Designing a minibinder for a double-stranded beta-helix related protein

Our target was a double-stranded beta-helix related protein from Oenococcus oeni, or possibly one domain of it. The binding site combined a strand near its N-terminus with a largely nonpolar patch formed by other strands and bordered by loops.

Here is the target sequence: MISRKKDRKIIYRQDSAHTVQDILTPDFMRTHIKLLMMDLKPHSVTTKSYYVHEDKEELAVVMSGTTQVEMNAKEYSLQEGDVVRIPPYVKHRFLNRSNLIAHVLFVLTPKI

And here is the starting binder, 86 residues long: HRTYTVEDLFIAEWNEDGETVKTGLLMYIDEDGNEEAVYLVGDPDVMEELGNMTSEELEENMDEILEEYADEEAEEEKQDIMDYIV

Predicted starting complex, target first:
């Protein structure tokens, strides 16, 4: 089963062109592991507040550009090729403080 | 006075049999303080218009949005978007 770029489902947030999420593993593929690519625009954040997930794995791979991640009110800078794991129950968000777009690959394993 | 606080609206967009489809996932807090998530369906132009609204604009029109576009039985579709919130 093949997911073609031209047929991909995208998700975006209201009132913001700051993040566009390209779903790489659509439902018809029936994967347990979910992949998405995020375009994180310059000077943007993934959420105004923090997000928390439960018993799932979240990994983020910086494919190009730079990004920052806030975890439990501490900020970490990530360069191209860096990987971060977001532990469950940790308040977090991603930021791009640079003047260049960042492309971030997310790898998720949903709870159940 | 509005009865809701909008947390987020996500718009999902894809092509299905040559047609553009747009749906929404609206996350909000009701007046009792309960966090809710509801799937929205409608014409792609309407979904795009909703996606261009601010949280305040959504809150001002919330009763109409829920009445006209909410699909409270679309649990699988709702969960499919929720799986990709990062």

All the structures and outcomes here were computed, and none was measured in an experiment.

At the outset, the binder's first strand paired with the target, its Leu9, Ile11 and Glu13 making backbone hydrogen bonds to target Gln14, Tyr12 and Ile10. At the binder's other end, Tyr84, Ile85 and Val86 lay against the nonpolar patch and its rim. Each variant made swaps in the best binder so far, which I'll call the incumbent.

We began with Tyr84→Trp, in the binder's last helix. In comparison to the starting design, this binder showed a predicted gain in affinity. Tyrosine had packed against target Ile23, Lys34 and Leu36 and hydrogen-bonded to Thr25. Tryptophan gave up the bonding to Thr25 but extended the packing to target Ile11, Thr25 and Leu35, and made a backbone hydrogen bond with Gln21. The larger ring probably covered this greasy surface better. It became the incumbent.

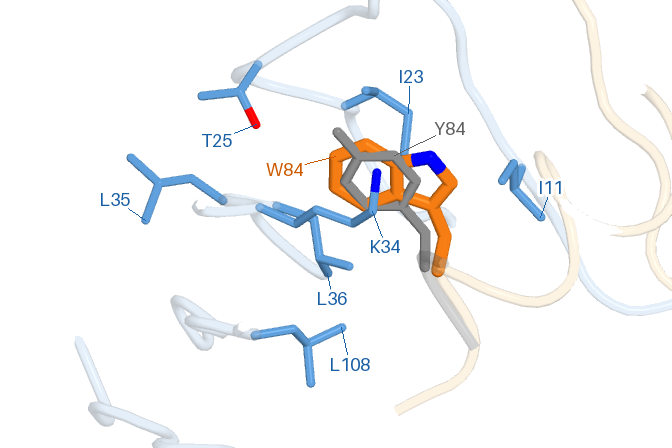
Tyr84→Trp, with the old side chain in gray, the new one in orange, and target residues including Ile11, Ile23, Lys34 and Leu36 in blue. Each close-up shows one of several predicted models, with close polar atoms joined by dashes; the text follows the consensus of the predictions, so the two can differ.

Next to that incumbent, a variant combining Trp84→Tyr and Val86→Ala was predicted to bind worse. Tyrosine returned to its narrower footprint, while alanine at the C-terminus still touched target Phe106 but no longer reached Leu36 or Thr46. Both swaps removed nonpolar bulk, so either could have contributed.

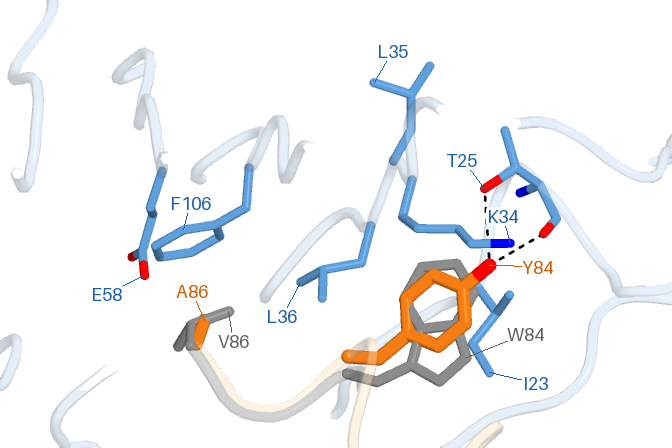
Trp84→Tyr and Val86→Ala, with target Ile23, Lys34, Leu36 and Phe106.

Against the target, the form with Lys22→Arg in the second strand and Asn52→Ser in the first helix was predicted to perform better than the incumbent. Old and new side chains alike only grazed the target, near Tyr12 and Asp15 respectively. Farther away, binder Val86 gained packing against target Met38. These contacts don't clearly explain the gain or single out either swap. Both were carried forward in the new incumbent.

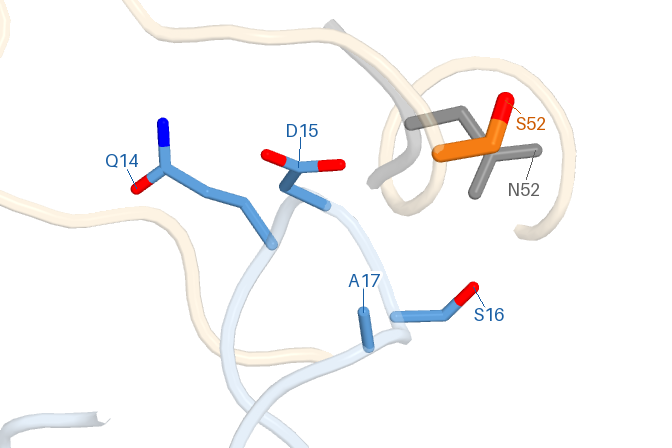
Asn52→Ser, with target Gln14, Asp15, Ser16 and Ala17.

The form with Ala12→Ser in the first strand and Glu48→Val in the first helix was modelled to grip much less tightly. Neither position made more than glancing contact, before or after. Elsewhere, binder Glu7 lost its hydrogen bond to target Ser49, and binder Val86 lost contact with target Met38 and His53. The effect may have been indirect, and the incumbent stayed.

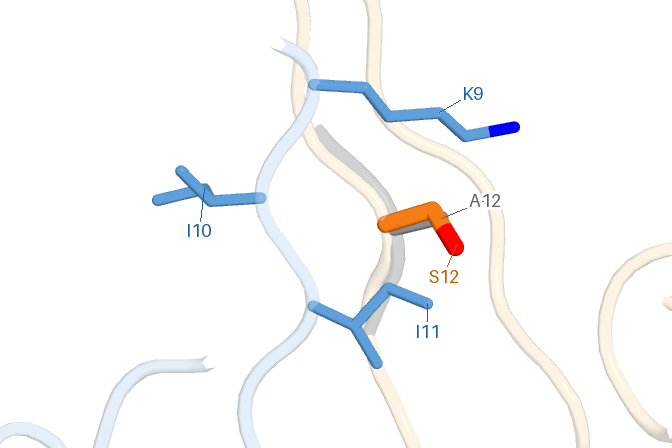
Ala12→Ser, with target Lys9, Ile10 and Ile11.

Compared with the incumbent, the binder carrying Phe10→Leu and Ile85→Val showed a predicted loss of affinity. The smaller side chains kept the same target partners, Ile11 and Arg13 for position 10 and Tyr51 for position 85. However, binder Glu7 and Asp8 lost their hold on the target's Thr47 to Ser49 loop. Perhaps the reduced bulk let the strand settle differently.

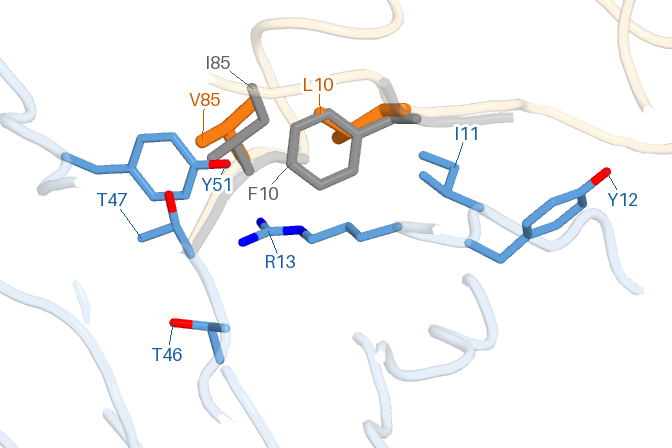
Phe10→Leu and Ile85→Val, with target Ile11, Arg13 and Tyr51.

The variant pairing Ala12→Ser with Glu56→Lys was expected to bind worse than the incumbent. Position 56, in the second helix, had no lasting target contact with either charge. Serine now hydrogen-bonded to target Lys9, but binder Glu7 lost target Ser49, and binder Asp8 stopped packing on target Thr47.

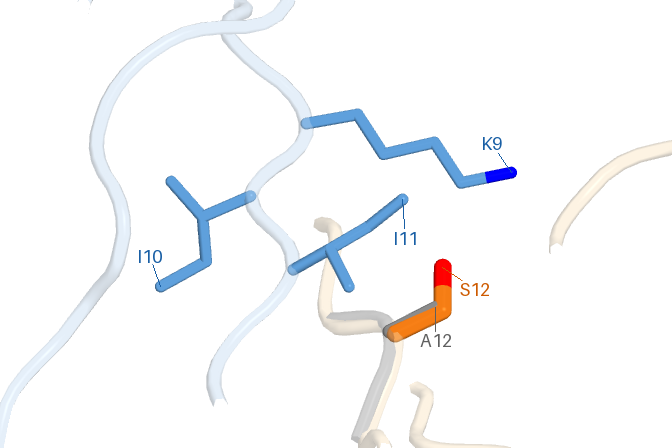
Ala12→Ser, alongside target Lys9, Ile10 and Ile11.

On its own, Ala12→Ser was predicted to perform worse than the incumbent. Serine again bonded to target Lys9, while the binder lost its contacts from Glu7 to target Ser49 and from Val86 to target Met38. So an added hydrogen bond need not pay for itself. The steeper drop seen earlier suggests that Glu48→Val had added a cost of its own.

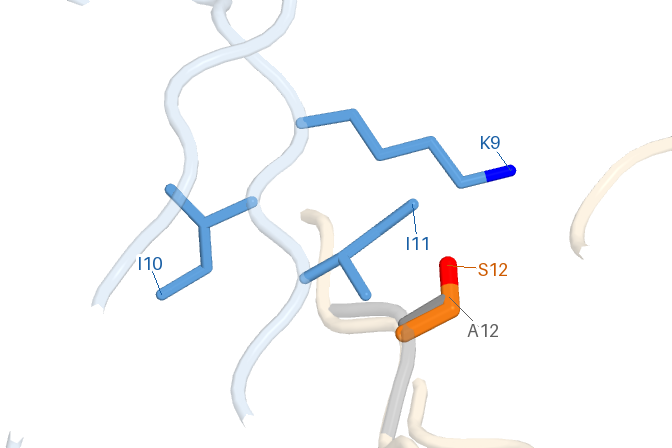
Ala12→Ser as a single swap, with target Lys9, Ile10 and Ile11.

The form with Glu7→Leu and Leu58→Ala had a looser predicted grip than the incumbent. Leucine, on the first strand, could not reproduce glutamate's hydrogen bond to target Ser49. Alanine, in the second helix, was too short to pack against target Gln14 as leucine had. Each swap removed an interaction, and their shares couldn't be separated.

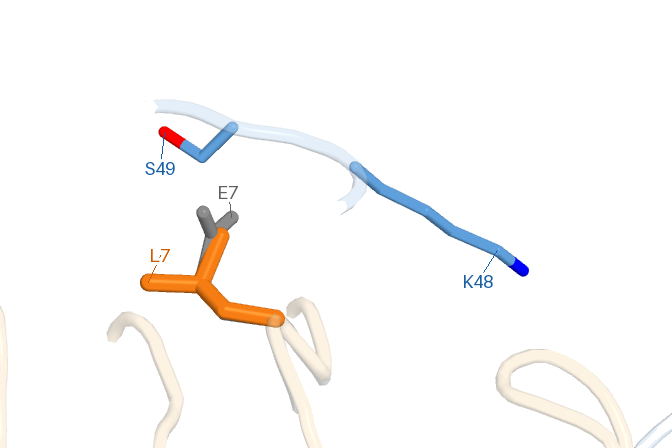
Glu7→Leu, with target Lys48 and Ser49.

In comparison to the incumbent, the binder carrying Ala12→Val and Val86→Phe showed a large predicted loss of affinity. The new valine packed against target Lys9 and Ile11. But where Val86 had nestled among target Leu36, Met38, Thr46 and Phe106, phenylalanine lay against Tyr51 instead, and the backbone bond with target His92 disappeared. The ring may have been too big for that pocket, though it wasn't tested alone.

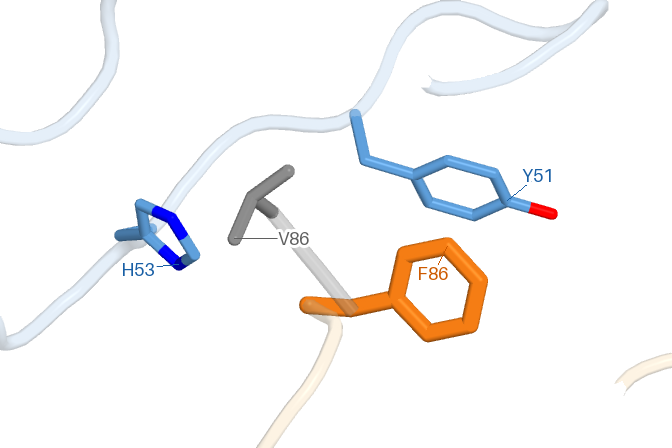
Val86→Phe, with the old binder laid onto the new pose, beside target Tyr51 and His53.

Next to the incumbent, the Asp8→Ser variant was predicted to bind worse. On the binder's first strand, aspartate had formed a salt bridge with target Arg13, packed on Thr47 and hydrogen-bonded to the backbone of Lys48. Serine, shorter and uncharged, only brushed this region. The carboxylate apparently helped tie the target's strand and loop to the binder.

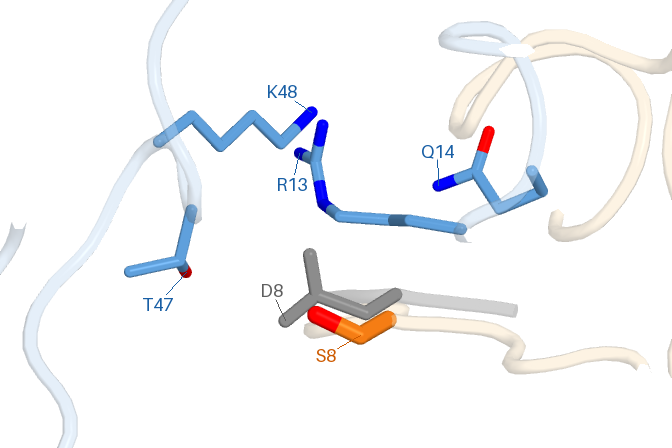
Asp8→Ser, with target Arg13, Gln14, Thr47 and Lys48.

The form combining Asp8→Tyr and Leu9→Phe performed far worse than the incumbent in the predictions. Tyrosine packed on target Thr47 and Tyr51 and bonded to the backbone of Tyr50, but the salt bridge to Arg13 was gone. Phenylalanine kept leucine's contacts with target Gln14, while binder Gly51 lost its backbone bond to target Asp15. The new aromatic contacts evidently did not make up for the losses.

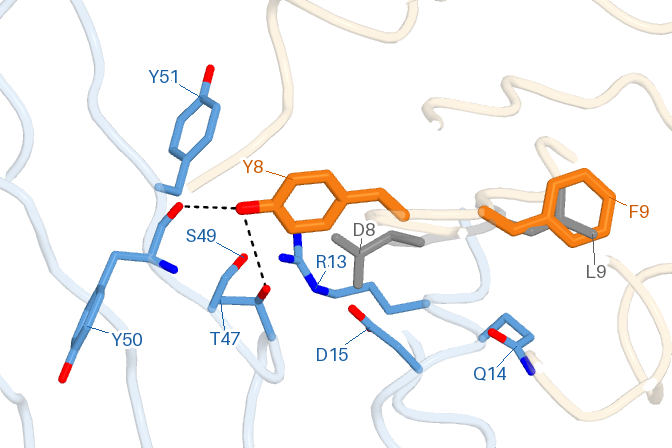
Asp8→Tyr and Leu9→Phe, with target Arg13, Gln14, Thr47, Tyr50 and Tyr51.

The Ala12→Phe form was computed to grip less tightly than the incumbent. The ring packed against target Ile11, which alanine had only skimmed, but binder Trp84 lost its contacts with that same Ile11 and with target Gln21. Phenylalanine may have competed with tryptophan for space. Since serine and valine had also appeared only in losing variants, alanine's small size seemed to suit this position.

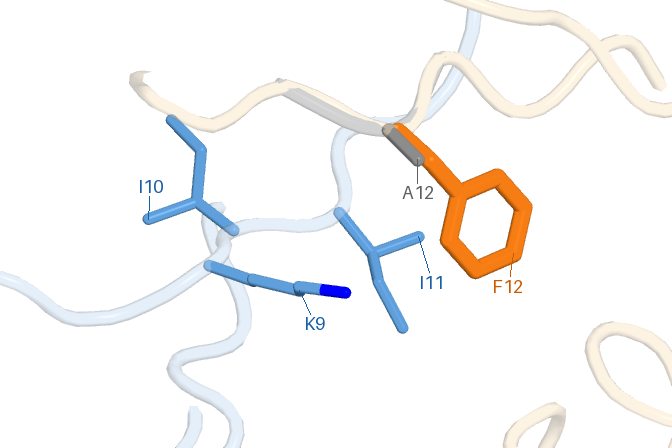
Ala12→Phe, with target Lys9, Ile10 and Ile11.

With Asp8→Trp and Glu13→Phe, the binder's predicted affinity fell far below the incumbent's. Tryptophan packed on target Arg13 and Thr47 and hydrogen-bonded to the latter, but could not form a salt bridge. Phenylalanine kept the backbone pairing with target Ile10 and added packing on Tyr12. Losing the charge at position 8 probably mattered again, although the second swap may have contributed.

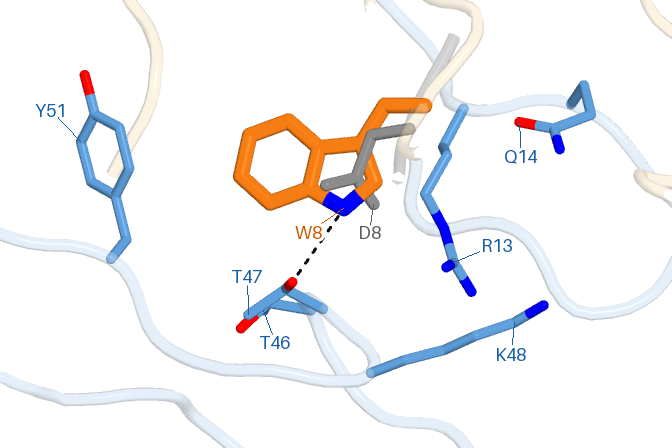
Asp8→Trp, with target Arg13, Thr47, Lys48 and Tyr51.

The variant with Glu7→Leu and Glu13→Asp was expected to bind far worse than the incumbent. Leucine made no lasting target contact, and neighboring binder Asp8 let go of target Thr47 and Lys48. Aspartate at position 13 kept glutamate's contacts with target Ile10, so these didn't explain the size of the drop. Aspartate's poorer fit to strands in general might have played a part.

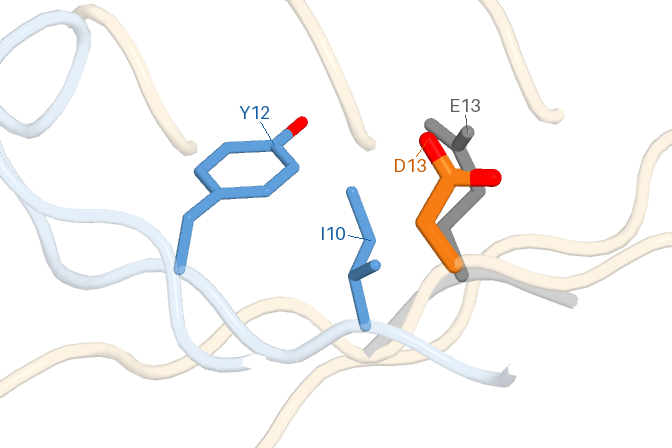
Glu13→Asp, with target Ile10 and Tyr12.

Against the target, the Glu31→Asp form was predicted to perform about on a par with the incumbent. This binder loop position had no stable contact with the target before or after, and the swap preserved its charge. The incumbent kept Glu31.

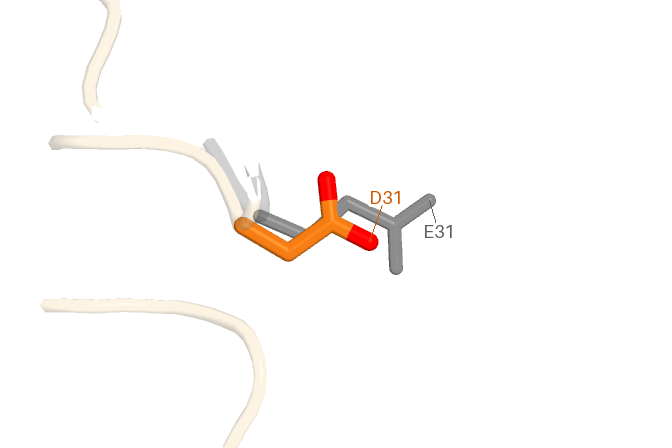
Glu31→Asp, with no target residue near enough to be drawn.

The Glu7→Ser form was modelled to hold the target less tightly than the incumbent. Serine can make hydrogen bonds, but here it merely grazed target Gln14, Lys48 and Ser49, and glutamate's bond to Ser49 was lost. Polarity alone was apparently insufficient without glutamate's reach or charge.

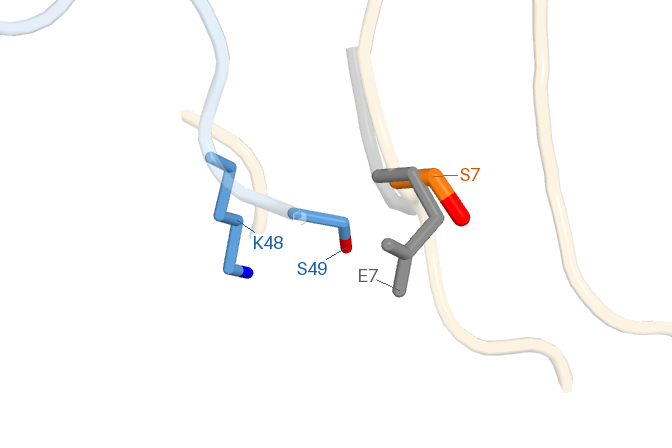
Glu7→Ser, with target Lys48 and Ser49.

Compared with the incumbent, the binder carrying only Glu7→Leu showed a predicted loss of affinity. Leucine is closer to glutamate in size, but its side chain cannot hydrogen-bond to target Ser49. Binder Val86 also lost target Met38 and His53. Taken with serine, this suggested that position 7 needed both length and a polar tip. It also hinted that Glu13→Asp had deepened the earlier drop.

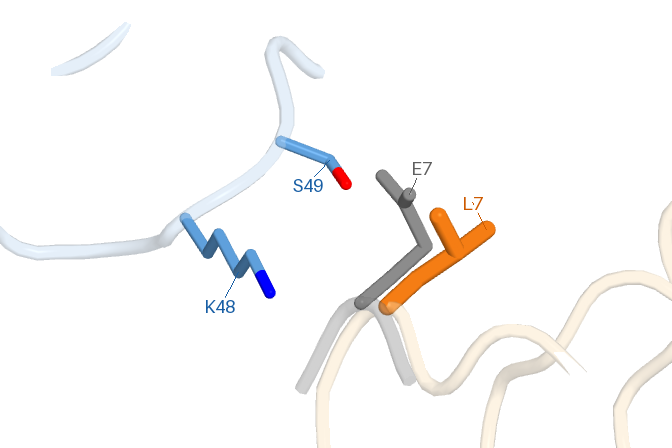
Glu7→Leu as a single swap, with target Lys48 and Ser49.

Next to the incumbent, the variant with Ile85→Leu and Val86→Glu was predicted to bind far worse. Leucine gave up isoleucine's packing on target Tyr51. Glutamate hydrogen-bonded to target His53 and His92, but brought a negative charge into a largely nonpolar pocket, close to target Glu58. Both lost packing and repulsion were plausible causes.

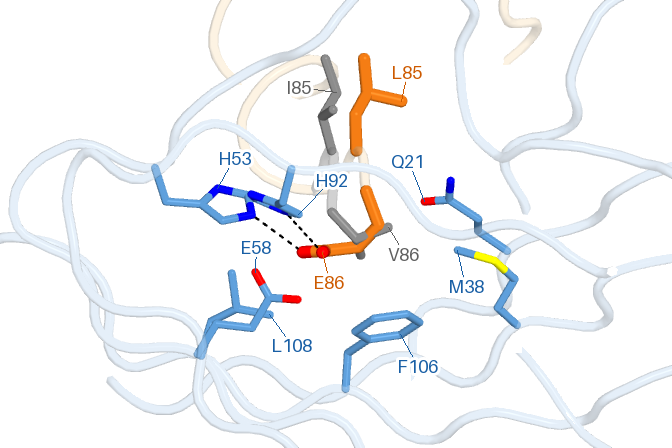
Ile85→Leu and Val86→Glu, with target Met38, His53, Glu58, His92 and Phe106.

By itself, Val86→Asp was predicted to perform far worse than the incumbent. Aspartate also bonded to target His53 and His92, and it packed on Phe94 and Phe106, but it lost valine's contacts with Leu36 and Met38 and sat near Glu58. A single swap was therefore enough for a large predicted loss, probably because hydrogen bonds could not repay the cost of burying a carboxylate beside another.

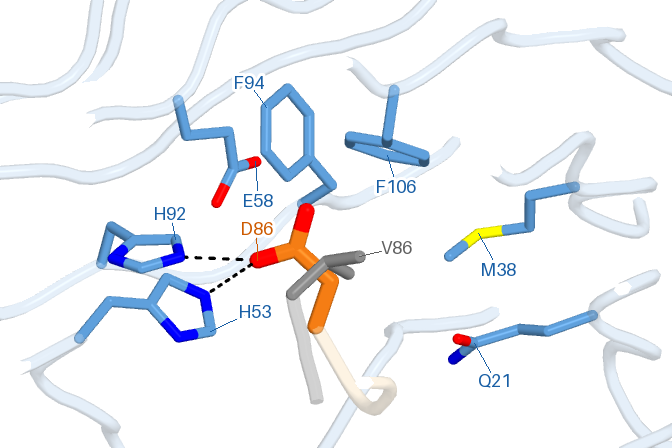
Val86→Asp, with target His53, Glu58, His92, Phe94 and Phe106.

The best design overall carried Lys22→Arg, Asn52→Ser and Tyr84→Trp. It was predicted to bind far better than the starting design, with a confidently modelled interface.

Here is its sequence: HRTYTVEDLFIAEWNEDGETVRTGLLMYIDEDGNEEAVYLVGDPDVMEELGSMTSEELEENMDEILEEYADEEAEEEKQDIMDWIV

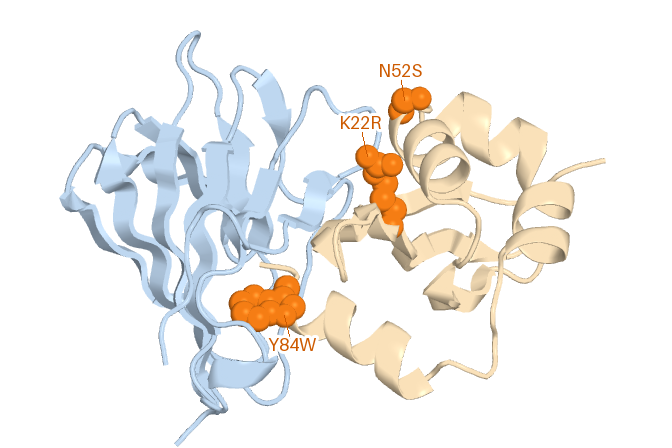
The whole final complex, with the target in pale blue, the binder in pale orange and the side chains that differ from the start as orange spheres.

So what does this target want from a binder? The predictions favor a strand whose backbone pairs with target Ile10, Tyr12 and Gln14 through binder positions 13, 11 and 9. Along that strand, they favor a long polar glutamate at 7 for target Ser49, an aspartate at 8 for target Arg13 and the nearby loop, and a small alanine at 12. Phe10, Glu13 and Leu58 look worth keeping, although each was changed only alongside another swap.

At the C-terminus, they favor a broad tryptophan ring at 84 across target Ile11, Ile23 and Leu36, isoleucine at 85 against target Tyr51, and a compact nonpolar valine at 86 among target Leu36, Met38 and Phe106. Arg22 and Ser52 were favored as a pair, for reasons that remained unclear.

The predictions argue against an acidic side chain at 86 near target Glu58 and, less firmly, against making that residue much larger or smaller. They also discourage enlarging position 12 or giving up the carboxylates at 7 and 8, even in exchange for new contacts.